# Fitting a minibinder to a Chitinophaga DUF4397 protein

How does a small protein grip a surface where aromatic rings lie among acidic side chains and polar loops? It must cover the greasy patches while compensating polar groups for the water they lose. That is our problem on a DUF4397 domain-containing protein from Chitinophaga.

Here is the target: MPMKKIFLASTLLAASFACKKDSDSTRPDTKATPKDSLVTYTGVALYAKPNDPVNGRLFSTLSGKIYTDNAIPDTIGQHIDIAFNNFGAYSLFFTSPTDEATLGFKIPGARTSFVLNMPDAQVFSSAWFDTLRHASALDTLKITTDQESFEAANTPHVVLFRNAAGKRGAIKVKSFNQQLLIDVKVQY

And here is our starting minibinder, 94 residues long: RRLRRYAAKVPAPKDRPDKTVTVVLMLDAATGRLAAAVVNFPDSPPGVQASPSGYDPVERVEAVIEDDGTTARVVVEYKDGTRFVATGRQPNAA

Predicted starting complex, target first:
Amino acid sequence: MPMKKIFLASTLLAASFACKKDSDSTRPDTKATPKDSLVTYTGVALYAKPNDPVNGRLFSTLSGKIYTDNAIPDTIGQHIDIAFNNFGAYSLFFTSPTDEATLGFKIPGARTSFVLNMPDAQVFSSAWFDTLRHASALDTLKITTDQESFEAANTPHVVLFRNAAGKRGAIKVKSFNQQLLIDVKVQY
Amino acid sequence: RRLRRYAAKVPAPKDRPDKTVTVVLMLDAATGRLAAAVVNFPDSPPGVQASPSGYDPVERVEAVIEDDGTTARVVVEYKDGTRFVATGRQPNAA
Repeated sequence: MPMKKIFLASTLLAASFACKKDSDSTRPDTKATPKDSLVTYTGVALYAKPNDPVNGRLFSTLSGKIYTDNAIPDTIGQHIDIAFNNFGAYSLFFTSPTDEATLGFKIPGARTSFVLNMPDAQVFSSAWFDTLRHASALDTLKITTDQESFEAANTPHVVLFRNAAGKRGAIKVKSFNQQLLIDVKVQY
Repeated sequence: RRLRRYAAKVPAPKDRPDKTVTVVLMLDAATGRLAAAVVNFPDSPPGVQASPSGYDPVERVEAVIEDDGTTARVVVEYKDGTRFVATGRQPNAA
């Protein structure tokens, strides 16, 4: 049954490995296939300063790019998923791109994301994030916006989000020292 | 430490009498006391640096969480001597 690494992140055997392309599949797909994978971005560096011309606080999981407040292409606002904010070392947080009050401006075309900045850390740990491999693992998560913040001293820290397209994702906040360093995993 | 976010709108200081200022507040959920506040001018165009990073007319902000837990009483005092009281509310997640 389980391969040696299966119980960590790879309990997904085998189904054999998705590279098996027999399309005569009348049985349910029970294991990891290429279609049950996540989009992963590593080493994304965000800066919270509003209107910084160089360092951005806005991130799109569609494009994988960081945007500054003053250089958002016309077609991108609807694809920005999260915005980073820093009210000090005890109050780091992400918001929806539609949170004009927090951002200090309106992103044209922005759509609402839901951000759970303080999920249960006993469940959503750094280890959970590191072993997260399958889009289906996120399907049952109830992600609502919590209006809370996390602390620089408590990194690594996990944040959950659901973007306007309904794609669920997780952020591992790895460190903060003027820049917030994160990894992101999100459903296709 | 659990901090919770509220937002309030208050009149601007005397030198901008037709403007409204948004104050975003982080309050300690256990003590009800203010931990941080940021003042924004939401009528700035997109992509333009919003006040208040280079303009800080605020002398003092006070806030306390109300009994309902979803609102806060907010006081903003400007350096020009004017003072306003407002209700802070948790921002809409949508």

Every structure and outcome here is computed, reflecting a model's view of the interface rather than a measurement. Each candidate is made from the best design so far, the incumbent, and compared with it.

## R2K

We begin with binder Arg2, a loop residue salt-bridged to target Glu148. With lysine there, predicted binding is reduced. Lys2 keeps the bridge and lies against Glu148, but the binder shifts, so charge alone seems insufficient.

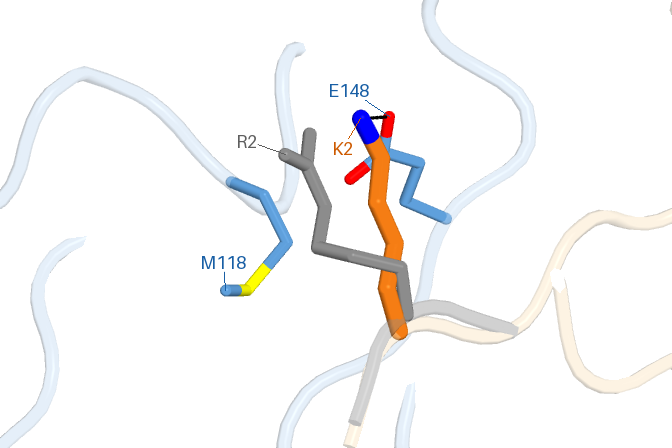
R2K beside target Met118 and Glu148, with the old side chain gray, the new one orange and target residues blue. Only one of the repeated predictions is pictured each time, with dashes for its possible hydrogen bonds; the text follows the consensus of the predictions, so the two can differ.

## V24L

On the binder's second strand, Val24 touches target Phe87 and Ala101. Leucine adds a carbon, and predicted binding is sharply reduced. The model cannot place this candidate reliably, perhaps because the longer side chain fits the space poorly.

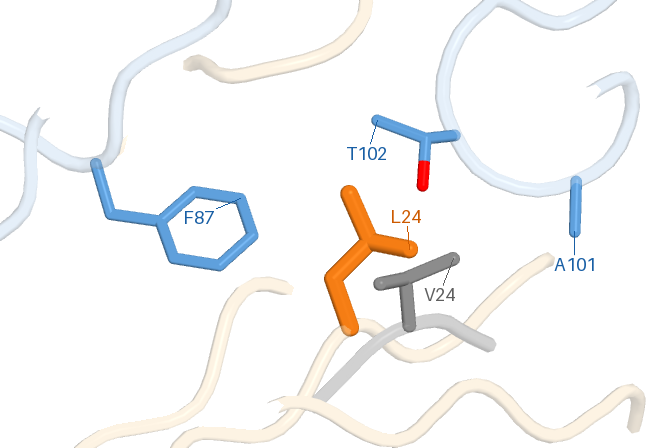
V24L with target Phe87, Ala101 and Thr102.

## V38M

Val38, on the binder's third strand, also rests on target Phe87. Changing it to methionine improves predicted binding, and the edit is carried forward. Met38 keeps Phe87 and reaches target Thr102. Its flexible reach may outweigh two weakened contacts, binder Leu3 with target Ser91 and binder Val24 with Phe87.

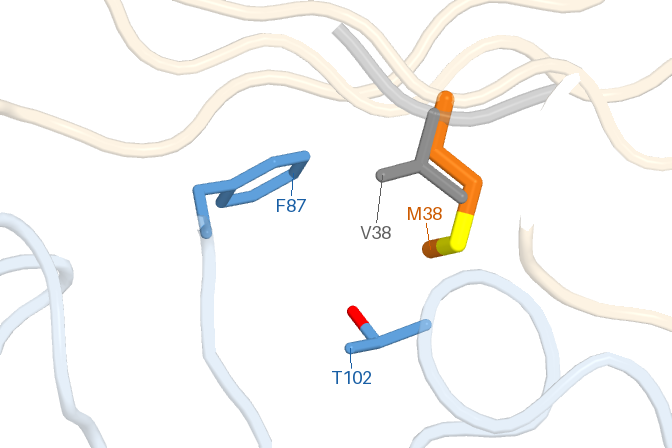
V38M with target Phe87 and Thr102.

## R5Y

Now consider Arg5, on the binder's first strand. It lies against target Phe93 and Gln147, forms a salt bridge with Asp99, and hydrogen-bonds to Gln147, including backbone to backbone. Tyrosine here greatly reduces predicted binding, and no dependable arrangement emerges. A neutral ring presumably cannot reproduce that polar network.

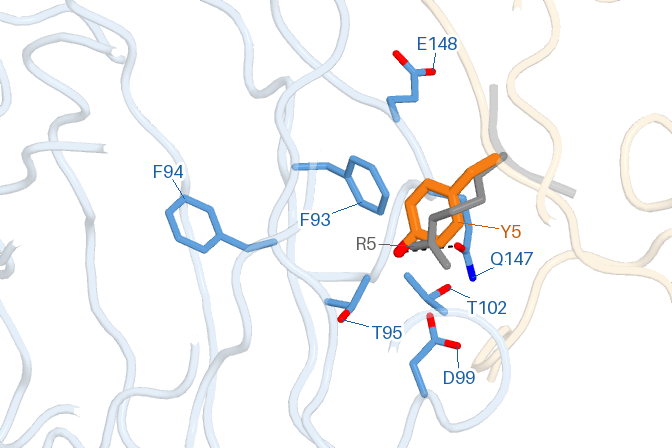
R5Y among target Phe93, Thr95, Asp99, Thr102 and Gln147.

## L3I

Binder Leu3, on the same strand, leans on target Tyr90. Its isomer isoleucine leaves predicted binding much reduced and the placement uncertain. Both are greasy, so the position of the branch probably matters.

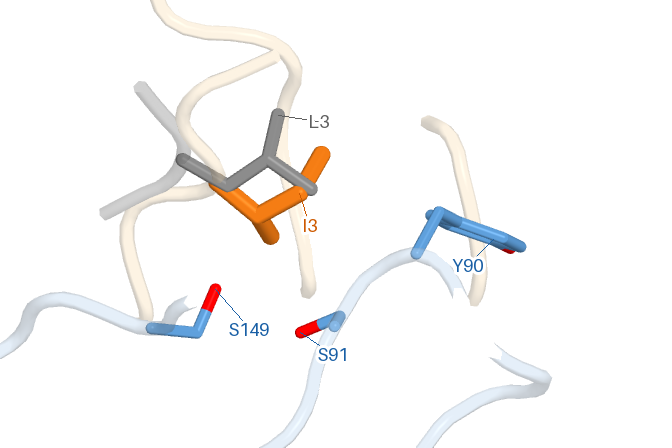
L3I with target Tyr90, Ser91 and Ser149.

## R5M and N92R

This candidate puts methionine in place of binder Arg5, the partner of target Asp99, and arginine in place of binder Asn92, a loop residue grazing target Thr145 and Gln147. Predicted binding is heavily reduced, with no convincing complex. I suspect the loss of the salt bridge, but we cannot separate the edits.

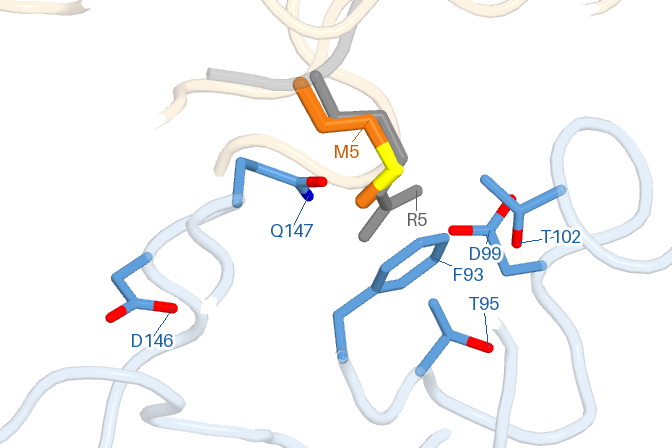
R5M among target Phe93, Asp99 and Gln147.

## A94V

At the binder's tail, Ala94 just brushes target Phe114. With valine, predicted binding is essentially unchanged, so alanine stays. Val94 finds no lasting contact, which may explain the indifference.

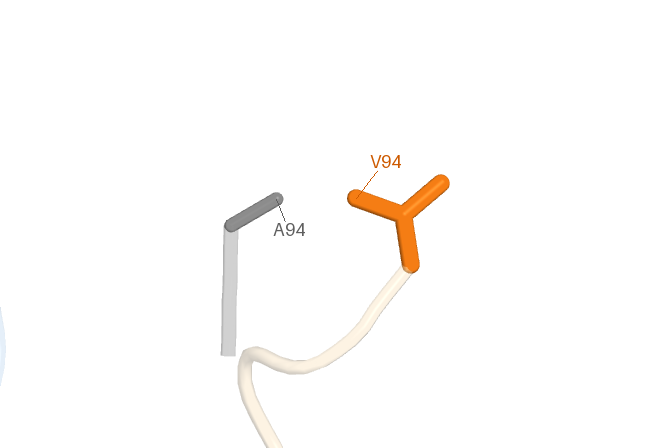
A94V, with the old binder laid onto the new pose and no target residue near enough to draw.

## P91Y

Binder Pro91 sits in a loop against target Gln147 and hydrogen-bonds to it through the backbone. Substitute tyrosine, and predicted binding is strongly reduced. The docking becomes uncertain, possibly because proline's ring was holding that backbone in position.

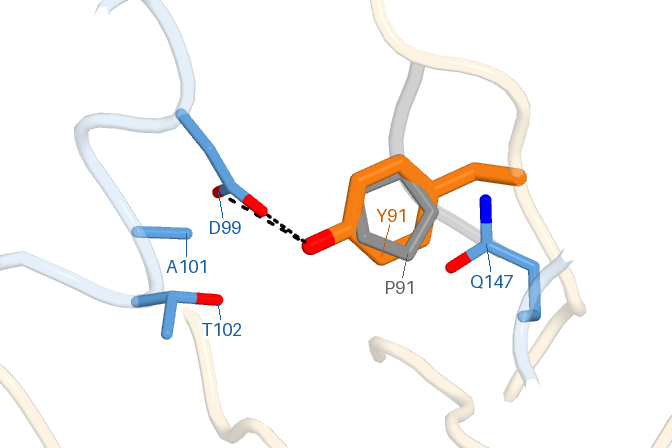
P91Y with target Asp99, Ala101, Thr102 and Gln147.

## R5L

We return to binder Arg5, with its hold on target Phe93, Asp99 and Gln147, and try leucine. Predicted binding is again greatly reduced, with no trustworthy placement. Tyrosine, methionine and leucine all offer nonpolar surface, so the likely missing ingredient is arginine's charged, hydrogen-bonding tip.

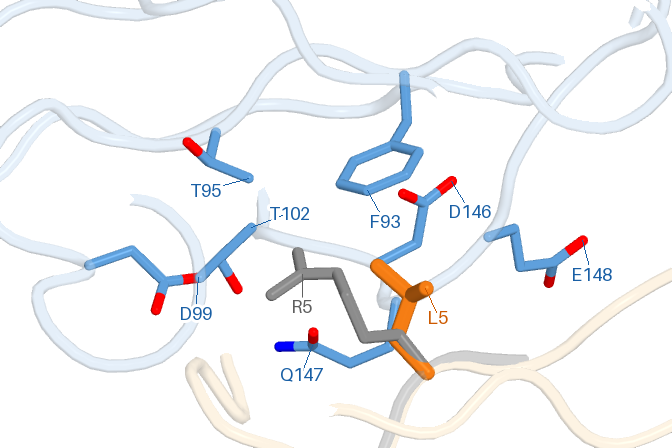
R5L laid onto the earlier design's pose, near target Phe93, Asp99 and Gln147.

## N40Y

Asn40, on the binder's third strand, hydrogen-bonds to the backbone of target Ala101. Tyrosine gives improved predicted binding and a new incumbent. Tyr40 bonds instead to the backbone of target Thr102 and lies along Thr102, Leu103 and Gly104. The ring plausibly adds coverage of this stretch without sacrificing a polar anchor.

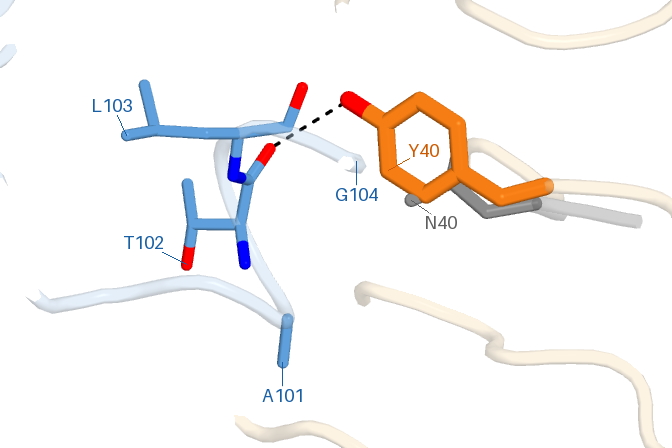
N40Y with target Ala101, Thr102, Leu103 and Gly104.

## V24A

Binder Val24 now only skims target Phe87, Ala101 and Thr102. Trim it to alanine, and predicted binding is severely reduced, leaving the model unsure where the binder sits. Such light contacts do not explain this. Since leucine also fares badly, valine's branched, strand-favoring shape may support the binder's own sheet.

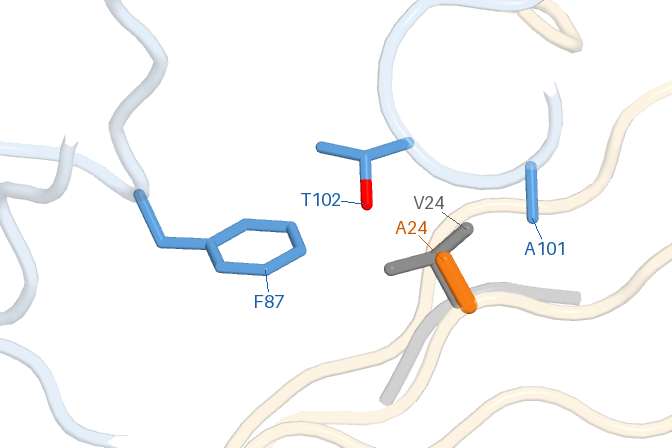
V24A with target Phe87, Ala101 and Thr102.

## P46L

In a binder loop, Pro46 rests against target Phe105. The leucine candidate shows greatly reduced predicted binding. Leu46 meets target Pro50 instead, while binder Tyr40 loses its packing against target Thr102 and Leu103, and binder Pro91 loses target Asp99. The disturbance appears to spread across the interface.

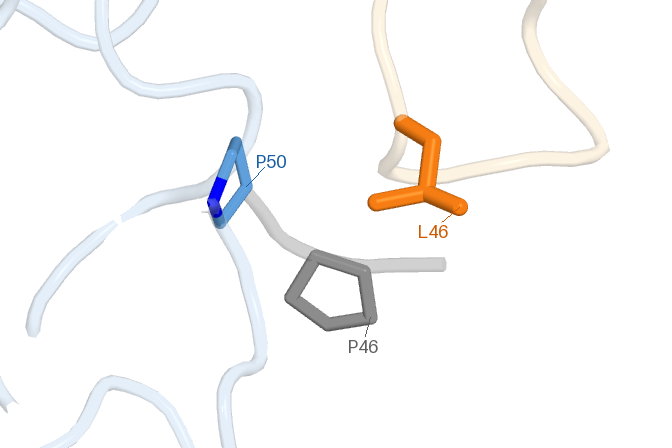
P46L near target Pro50, with the old binder laid onto the new pose.

## Q49P and A93M

Two binder loop residues change together: Gln49, which touches target Pro50, becomes proline, and Ala93, which has no stable partner, becomes methionine. Predicted binding is improved, and both edits join the incumbent.

Met93 lies against target Thr145 and Gln147. Pro49 holds no consistent contact, but binder Val48 now meets Pro50, and binder Gly47 gains a backbone hydrogen bond to the backbone of target Gly104. Proline may organize its loop while methionine adds packing, though neither can be credited alone.

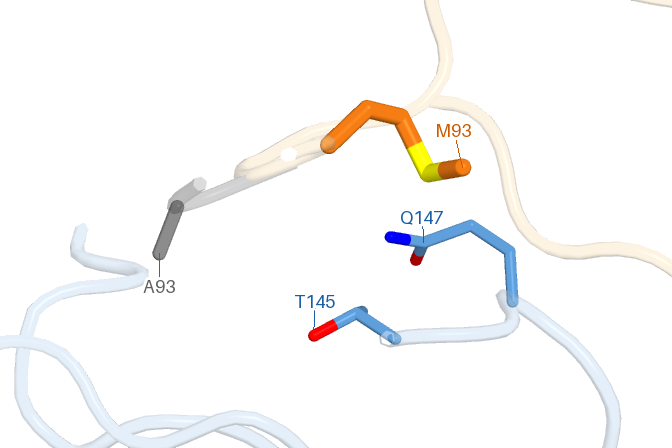
A93M with target Thr145 and Gln147, the old binder laid onto the new pose.

## A7P

Ala7, on the binder's first strand, scarcely reaches target Ala101. With proline, predicted binding is reduced by a wide margin. Pro7 grazes Ala101 and Thr102, and binder Arg4 gains a salt bridge to target Glu148. But binder Arg5 loses its bridge to target Asp99 and its hydrogen bonds to Thr95 and Thr102. Proline, lacking an amide hydrogen, probably distorts the strand that presents Arg5.

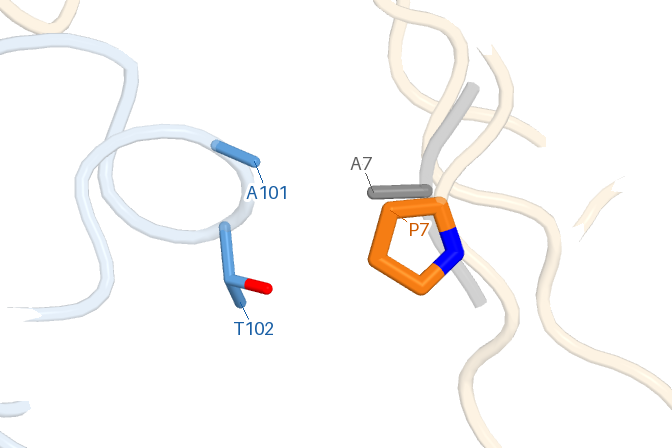
A7P with target Ala101 and Thr102.

## A94G

In this incumbent, binder Ala94 has settled against target Phe114. Glycine removes its methyl group and leaves predicted binding about the same, so the incumbent stands. The contact fades, suggesting that it contributes little.

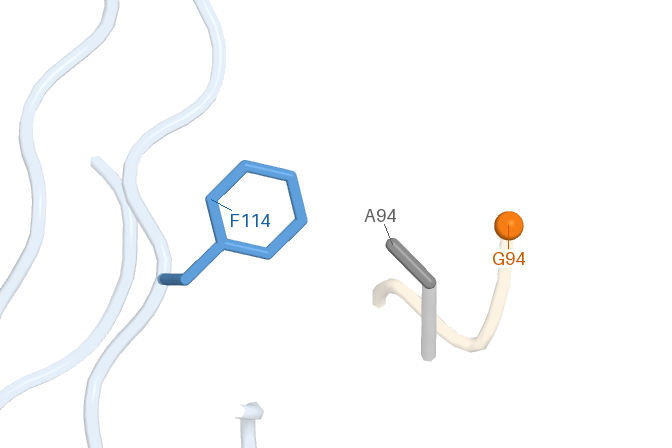
A94G with target Phe114.

## P46T

Binder Pro46, still against target Phe105, now becomes the small, polar threonine. The result is a large reduction in predicted binding, with no well-defined docking. Taken with leucine, this suggests a need for proline's compact ring and constrained backbone.

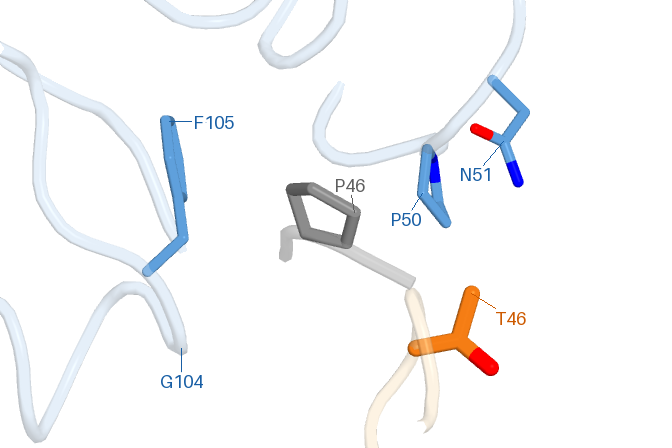
P46T laid onto the earlier design's pose, near target Pro50, Asn51, Gly104 and Phe105.

## G47P

Next door, binder Gly47 bonds backbone to backbone with target Gly104. Proline here reduces predicted binding. Pro47 loses that bond and merely brushes target Pro50, while binder Val48 picks up target Lys49 and binder Ala94 leaves target Phe114. Proline likely cannot supply the amide hydrogen or backbone shape that glycine offers.

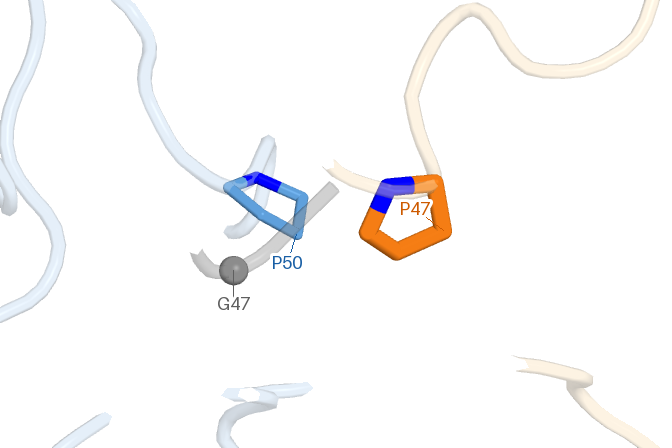
G47P near target Pro50, with the old binder laid onto the new pose.

## V38M, N40Y, Q49P and A93M together

The best design carries these four edits. Its predicted binding is greatly improved over the start, and its interface is modelled with confidence.

Here is its sequence: RRLRRYAAKVPAPKDRPDKTVTVVLMLDAATGRLAAAMVYFPDSPPGVPASPSGYDPVERVEAVIEDDGTTARVVVEYKDGTRFVATGRQPNMA

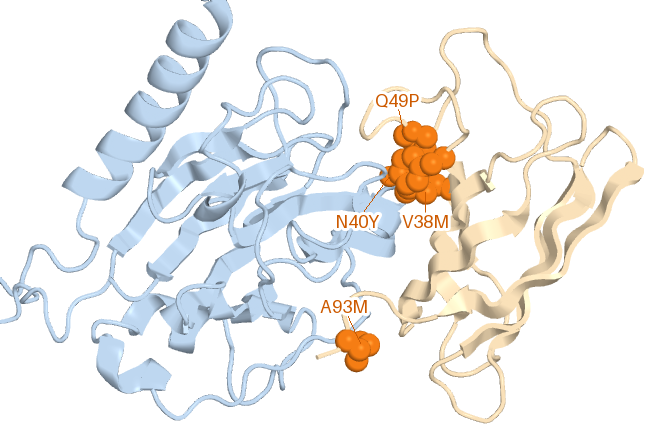
The whole complex, with the target pale blue, the binder pale orange, and the side chains from V38M, N40Y, Q49P and A93M as orange spheres.

So what does this target want? On its polar side, the predictions favor arginine at binder positions 2 and 5, facing target Glu148 and Asp99, with Arg5 also bonding to Thr95, Thr102 and Gln147. For packing, they favor binder Leu3 against target Tyr90, flexible Met38 against target Phe87, valine at 24, and Tyr40 along the target backbone from Thr102 to Gly104.

In the binder's loops, they favor Pro46 against target Phe105, Gly47 beside target Gly104, and Pro91 against target Gln147, with Pro49 and Met93 supported only as a pair. Position 94 seems tolerant. They argue against neutralizing Arg5, resizing Val24, moving Leu3's branch, replacing Pro46 or Pro91, or putting proline at 7 or 47. At this site, even a conservative edit needs checking for shape and for its effect on the backbone.